The binder covered a mostly helical surface of the Holliday junction resolvase RuvC from Chloroflexus aggregans, together with an adjoining strand and the C-terminal tail. All structures and binding effects described here were computed, not measured.

Target sequence: MRALGIDPGTATMGWGVVERDGGVLRLVDVGALTTPAGMPQPERLLQLYNGLRAIIERLQPDTAAVEELFFGKNVNTALTVGQARGVALLALAQAGIPVYEYKPTAVKQAVAGYGGADKRQMQEMVRLTLGLATVPRPDDAADALAIAICHAYTAPTLQRFGVS

Starting binder: QKESPDDLSREEMKELLKLILPVFSFWLRQQGIDPEDFWKNASEKEFREIFKRYVEYVKSMVQ

The two are predicted to dock like this:
Amino acid sequence: MRALGIDPGTATMGWGVVERDGGVLRLVDVGALTTPAGMPQPERLLQLYNGLRAIIERLQPDTAAVEELFFGKNVNTALTVGQARGVALLALAQAGIPVYEYKPTAVKQAVAGYGGADKRQMQEMVRLTLGLATVPRPDDAADALAIAICHAYTAPTLQRFGVS
Amino acid sequence: QKESPDDLSREEMKELLKLILPVFSFWLRQQGIDPEDFWKNASEKEFREIFKRYVEYVKSMVQ
């Protein structure tokens, strides 16, 4: 079973694909889609969409995950993340890939064992879980892998018993 | 697509949990339960009760 994790953003969209074979996880591929700051927003979103479609076609994930949006004090950041997230959801729906939305604390609980894990702890757990020599870069890619790991471990339960 | 946790045998519950051992083990420790002790000593009733609580925990992780 292949799980795709996505950490959405307009400037940088992190993505990671893991394969679960029985109880063992391995890295399939990981990266980040980037767009130039001077490019008009509609064109940036189109580049993200086309890039993500190419990743989906190449890697053939069975299921996908994103984090639930959390709106802090910066409304403009929330809006641009929401737009990139919408592009990702569209690409996944077009490919017929089921998508699950995780609470940020749930991702931390699944990957690091508690909801208060910091960024360094999360990155180290991603490295250890996937048997990697170094923490994946950039941070957006490592964040996407954390989401993918969380989903790879929880999808069997969610798919069998449904969601709330 | 949707099964009830009550419809699974102990062997079916064990097979599902073995696919996702790290998350289940983390969660057991959060519950104050030693995973080694659980696997070795849980009664049939305790095993089913813990399994059902785990399923609800996982459901609570998503929107």
């Amino acid at each position: 079973m292949r799980a795709l994790g996505i950490d959405p953003g307009t400037a940088t969209m992190g993505w990671g694909v893991v394969e679960r074979d029985g109880g063992v996880l391995r890295l399939v591929d990981v990266g980040a889609l980037t767009t130039p700051a001077g490019m008009p927003q509609p064109e940036r979103l189109l580049q993200l969409y086309n890039g993500l479609r190419a990743i989906i076609e190449r890697l053939q994930p069975d299921t996908a995950a994103v984090e639930e949006l959390f709106f802090g004090k910066n409304v403009n950041t929330a809006l641009t993340v929401g737009q990139a997230r919408g592009v990702a959801l569209l690409a996944l729906a077009q490919a017929g890939i089921p998508v699950y939305e995780y609470k940020p604390t749930a991702v931390k609980q699944a990957v690091a064992g508690y909801g208060g894990a910091d960024k360094r702890q999360m990155q180290e757990m991603v490295r250890l879980t996937l048997g990697l020599a170094t923490v994946p870069r950039p941070d957006d890619a490592a964040d996407a892998l954390a989401i993918a790991i969380c989903h790879a471990y929880t999808a069997p339960t969610l798919q069998r018993f449904g969601v709330s | 697509q949707k099964e009830s946790p009550d419809d699974l045998s102990r062997e079916e519950m064990k097979e599902l949990l073995k696919l996702i051992l790290p998350v289940f083990s983390f969660w057991l420790r959060q519950q104050g339960i030693d995973p080694e002790d659980f696997w070795k000593n849980a009664s049939e009733k305790e095993f089913r009760e813990i399994f059902k609580r785990y399923v609800e925990y996982v459901k609570s992780m998503v929107q």

The 63-residue minibinder used its N-terminal loop, first and third helices, and C-terminal end to contact the target. Each step mutated the parent sequence, the best binder up to that point, which was retained unless stated otherwise.

Step 1 was F26→V + F51→L. Binder F26, in helix 1, lay against target A110, A112 and G113, and F51, in helix 3, against F161. The pair was predicted to weaken binding. L51 still reached F161, but V26 kept only G113, so reduced coverage there may have contributed.

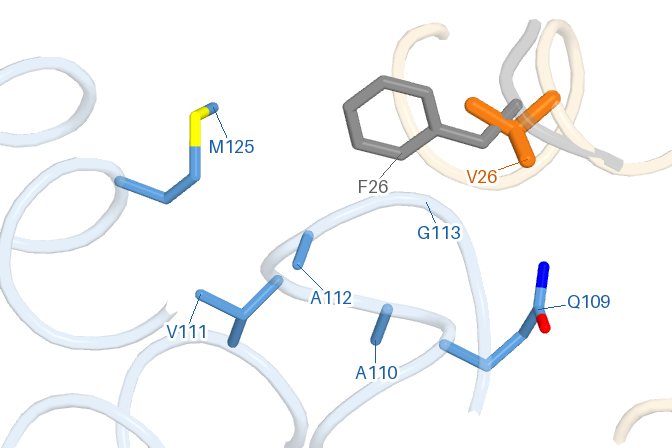
F26→V near target A110, A112 and G113, with the old side chain gray, the new one orange and target residues blue. These views use one predicted model apiece and draw its polar contacts as dashes; some don't hold up in repeat predictions, and the text doesn't count them.

Step 2 tested Q1→E + I20→F. The terminal Q1 had no lasting partner, while I20 in helix 1 touched target Y153 and P156. The calculation disfavored the variant. E1 remained free and F20 exchanged P156 for T157. The ring may have fitted poorly, although neither mutation was isolated.

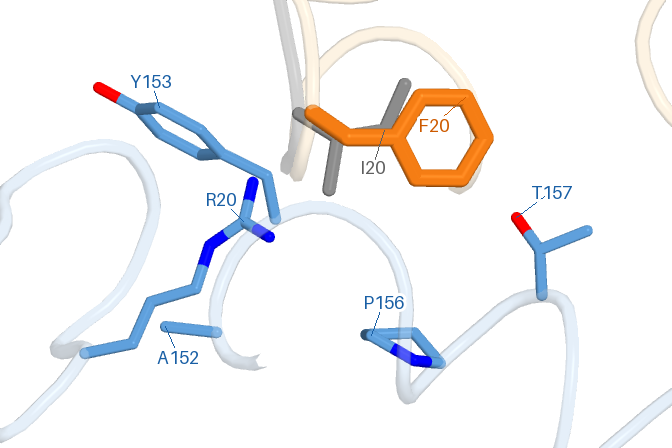
I20→F beside target Y153, P156 and T157.

Step 3 combined Q1→E + E3→F. Loop residue E3 touched target F161 and held R160 through a salt bridge and a backbone hydrogen bond. The result was inferior by the score. F3 kept the backbone bond but lost the bridge and F161, and E1 grazed Q159 and R160. Either mutation could have been responsible.

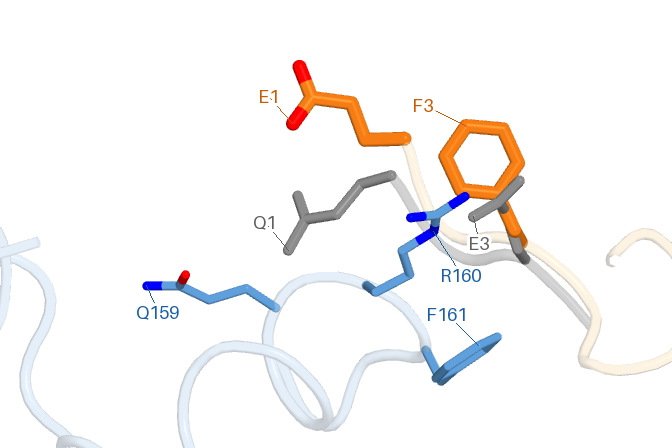
Q1→E + E3→F with target Q159, R160 and F161.

Step 4, M61→R, changed a helix 3 residue that nestled among target Y102, A106 and T154 and shared a backbone hydrogen bond with K103. It was predicted to weaken binding greatly. No reliable bound arrangement emerged, possibly because this largely nonpolar site could not accommodate a charge.

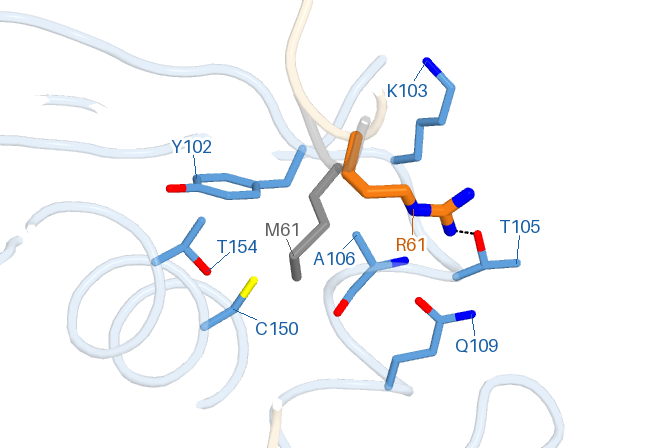
M61→R among target Y102, K103, A106 and T154.

In step 5, L19→H replaced a helix 1 leucine resting on target G22. The score was essentially unchanged. H19 also met G22, suggesting that this contact did not require an aliphatic side chain.

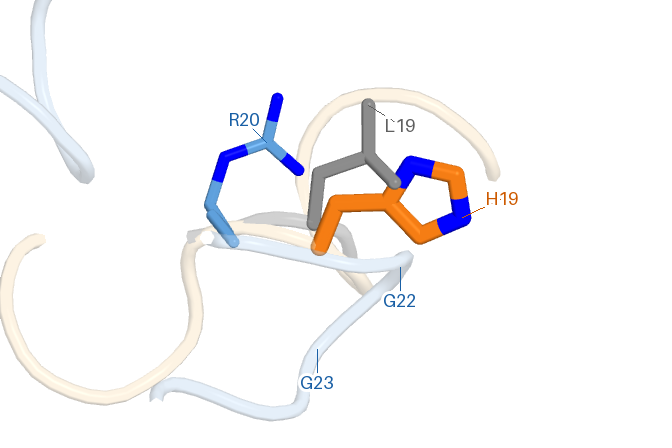
L19→H near target R20, G22 and G23.

Step 6 made M61→I, again at the site formed by target Y102, A106 and T154. The calculation slightly favored it, and it entered the parent sequence. I61 lost T154 but kept the other contacts, including the K103 backbone bond, and binder Y54 replaced V55 against target T157. A compact hydrophobic residue may have suited the site.

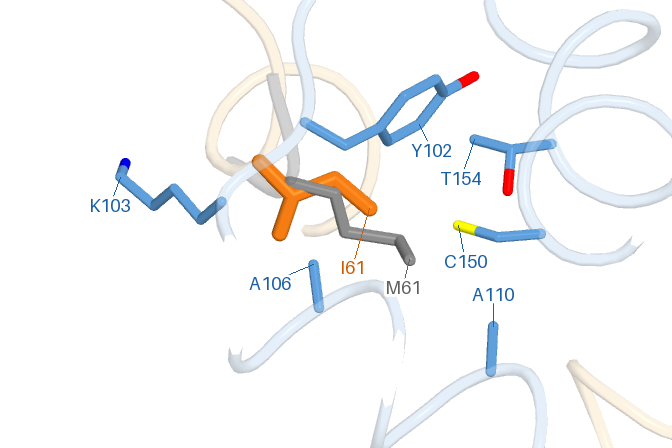
M61→I among target Y102, K103, A106 and T154.

Step 7 introduced K2→Q + Q30→L. Loop residue K2 bonded to the backbone of target Q159 and lay along R160 to G162; Q30 in helix 1 touched Q109 and bonded to the G113 backbone. Binding was predicted to weaken. Q2 shifted to V163 and L30 kept only Q109, leaving the cause unresolved between them.

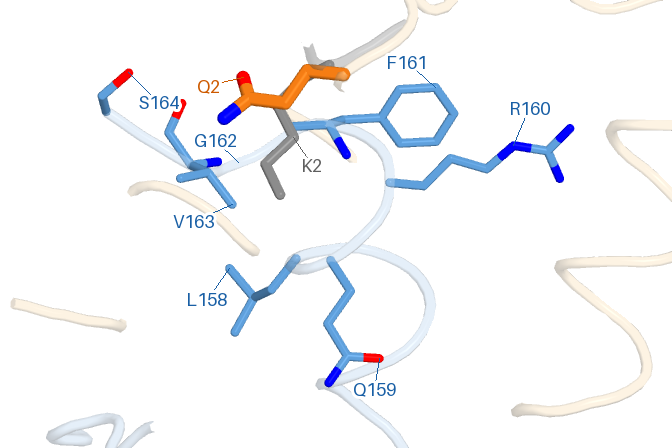
K2→Q along target Q159 to V163.

Step 8, I20→V, shortened the side chain facing target Y153 and P156. The calculation showed no clear preference. Valine preserved both contacts, so the extra carbon appeared dispensable.

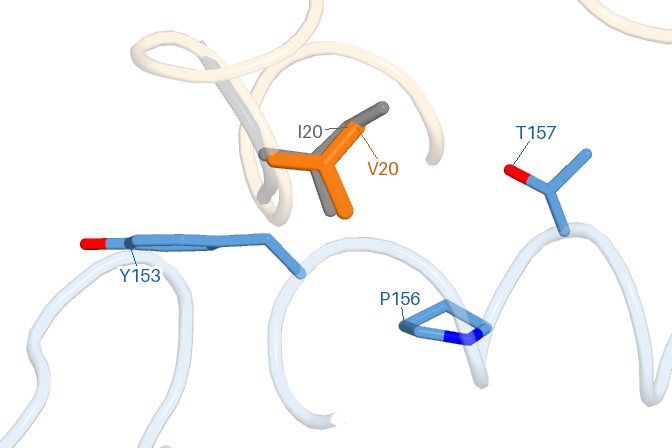
I20→V beside target Y153, P156 and T157.

Step 9 was F26→R + I61→M. F26 covered target A110, A112 and G113, and I61 met Y102 and A106. The variant scored about level with the parent sequence. R26 touched G113 and hydrogen-bonded to the A110 backbone, while M61 regained T154. The new bond may have offset the loss of the ring.

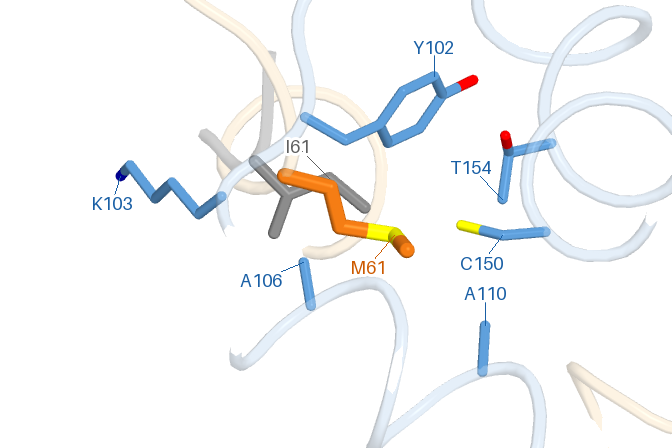
I61→M among target Y102, A106 and T154.

Step 10 applied V23→L + W27→L in helix 1, where V23 sat against target A110 and Y153 and W27 only brushed Q109. The calculation strongly disfavored the pair, and the binder could not be placed with confidence. Leucine may have crowded position 23, or removing tryptophan may have disturbed the binder's own fold.

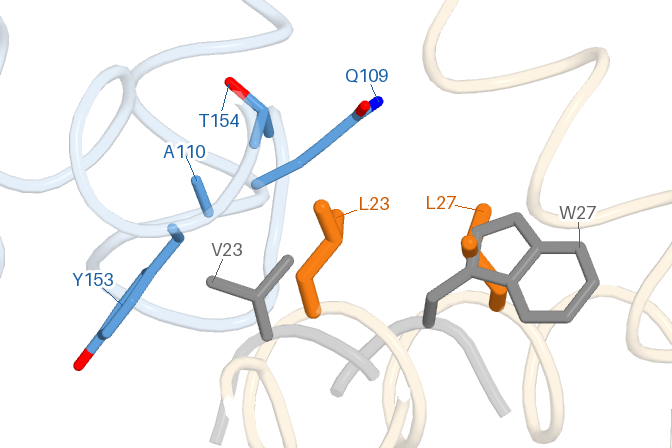
V23→L + W27→L near target Q109, A110 and Y153.

Step 11 tested L16→F + I20→V. L16, in helix 1, made only glancing contact with target P156, T157, R160 and F161, while I20 met Y153 and P156. The pair was predicted to strengthen binding, and both mutations were carried forward. F16 packed against the residues that leucine had skimmed, and V20 kept its partners. Because I20→V alone had been neutral, the larger ring probably supplied the gain by filling space against the target helix.

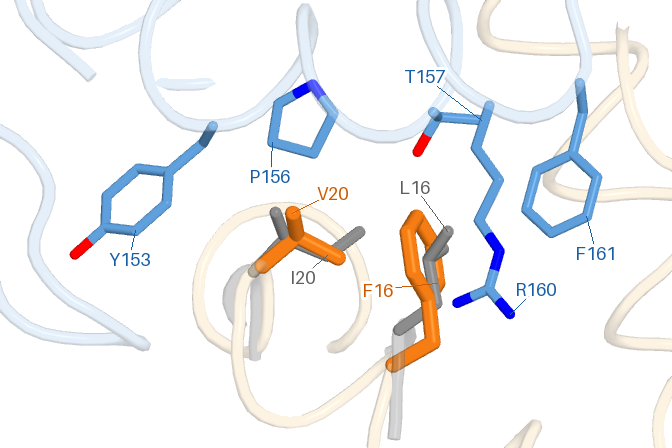
L16→F + I20→V with target Y153, P156, T157, R160 and F161.

Step 12, E3→Y, replaced the glutamate that paired with target R160 and touched F161. Predicted binding hardly changed. Y3 lost the salt bridge and F161 but still lay against R160 with the backbone bond intact, suggesting that the charge pair was not essential.

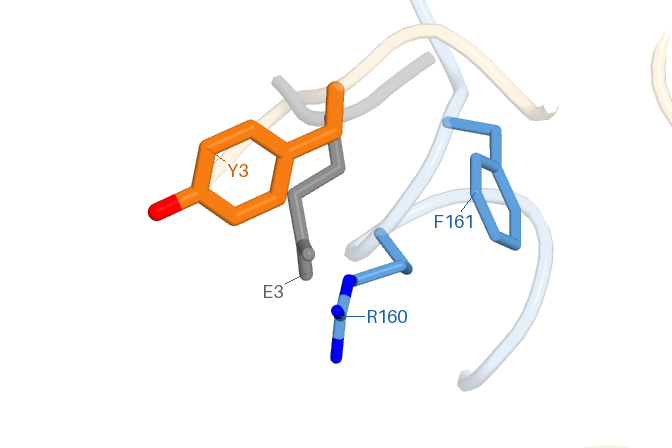
E3→Y beside target R160 and F161.

Step 13 combined L8→E + I61→Y. Loop residue L8 touched target F161, and I61 contacted Y102 and A106. The variant was far inferior by the score, even though E8 added a salt bridge to R160 and Y61 reached T154. Binder F26 and Q30 lost their hydrogen bonds to target Q109. A charge beside F161 or excess bulk at position 61 could have been the cause.

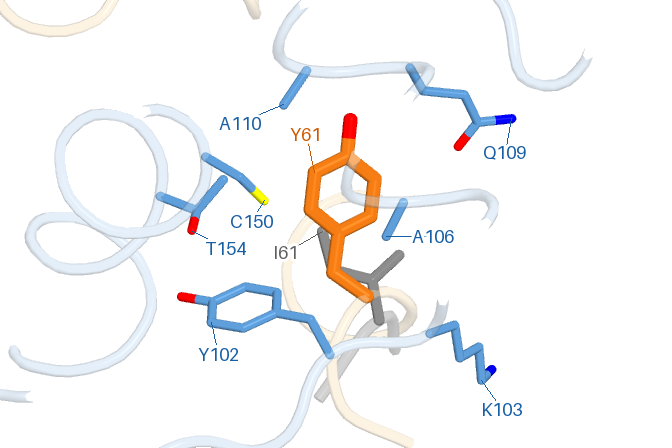
I61→Y among target Y102, A106, Q109 and T154.

Step 14 made E3→Q + L19→T, altering the salt bridge partner of target R160 and the leucine on G22. The calculation disfavored it. Q3 hydrogen-bonded to R160, and T19 left G22 to bond with target R20. These bonds apparently did not offset the losses, which included binder V20 on target Y153 and binder V55 on target T157.

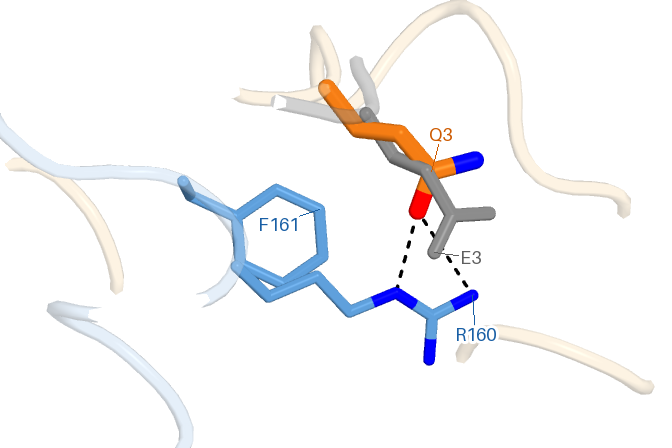
E3→Q beside target R160 and F161.

In step 15, V55→Y enlarged a helix 3 residue lying against target T157 and F161. It was predicted to weaken binding sharply. Y55 additionally reached G162 and V163 and bonded to the F161 backbone, but binder F26 and Q30 lost their bonds to target Q109. The ring may have pushed the interface out of alignment.

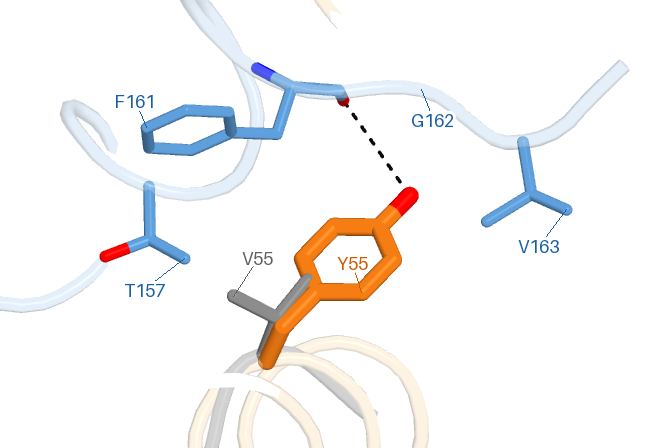
V55→Y with target T157, F161, G162 and V163.

Step 16, Q30→S, shortened a residue hydrogen-bonded to target Q109 and the G113 backbone. The variant was slightly superior by the score and became the parent sequence. S30 lost both bonds and scarcely reached Q109, so the contacts did not explain the gain.

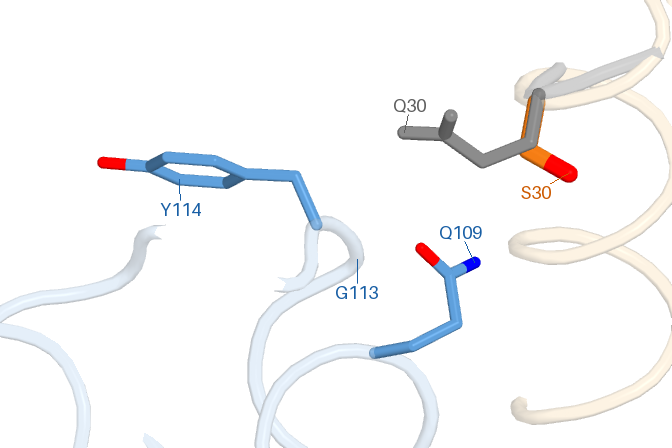
Q30→S near target Q109, G113 and Y114.

Step 17 introduced K2→R + F26→R. K2 contacted target Q159, F161 and G162, and F26 lay on A112 and G113. The calculation rated the pair about even with the parent sequence. R2 merely grazed R160, whereas R26 bonded to the A110 backbone and touched V111 and G113. Binder Q1 picked up target Q159, so gains and losses may have balanced.

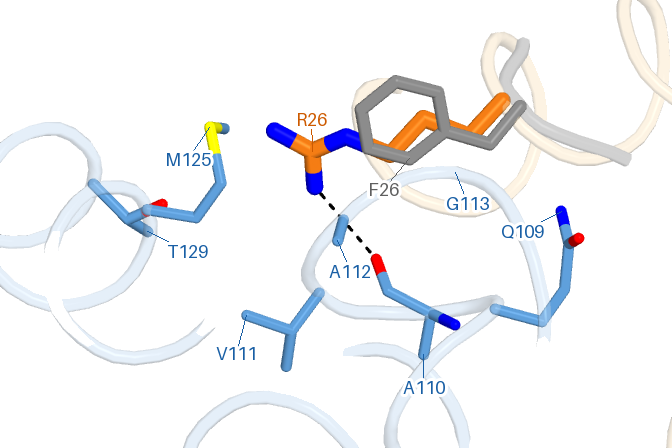
F26→R near target A110, V111, A112 and G113.

The best design came from step 16 and carried L16→F + I20→V + Q30→S + M61→I. It was far superior to the starting binder by the score, and its interface was predicted with confidence.

Final binder: QKESPDDLSREEMKEFLKLVLPVFSFWLRSQGIDPEDFWKNASEKEFREIFKRYVEYVKSIVQ

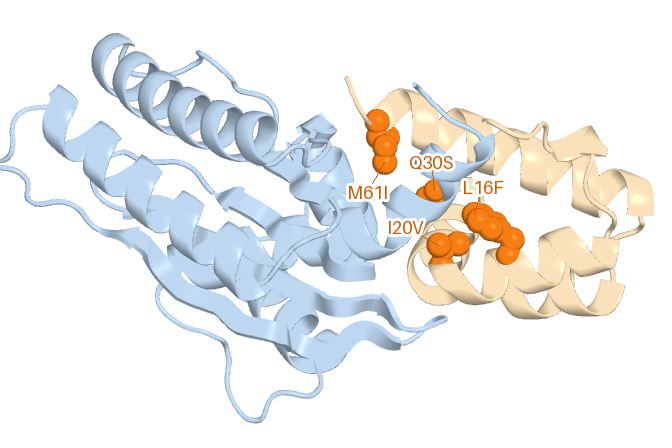
The final complex, with the target pale blue, the binder pale orange and the mutated side chains as orange spheres.

Overall, the predictions favored a closely fitted hydrophobic face against target Y153 to F161: phenylalanine at binder position 16, small branched residues at 20, 23, 55 and 58, and P5, L8 and F51 around target F161. Binder position 61 suited isoleucine slightly more than methionine, and backbone hydrogen bonds tied the binder's ends to target R160, E101 and K103. Serine was slightly preferred at binder position 30, while tyrosine at 3, histidine at 19 and, in paired mutations, arginine at 26 were tolerated. The calculations argued most clearly against arginine at 61 and tyrosine at 55, and against L8→E + I61→Y and V23→L + W27→L as pairs. Side chains of fitting size and polarity appeared to matter more than added hydrogen bonds or salt bridges.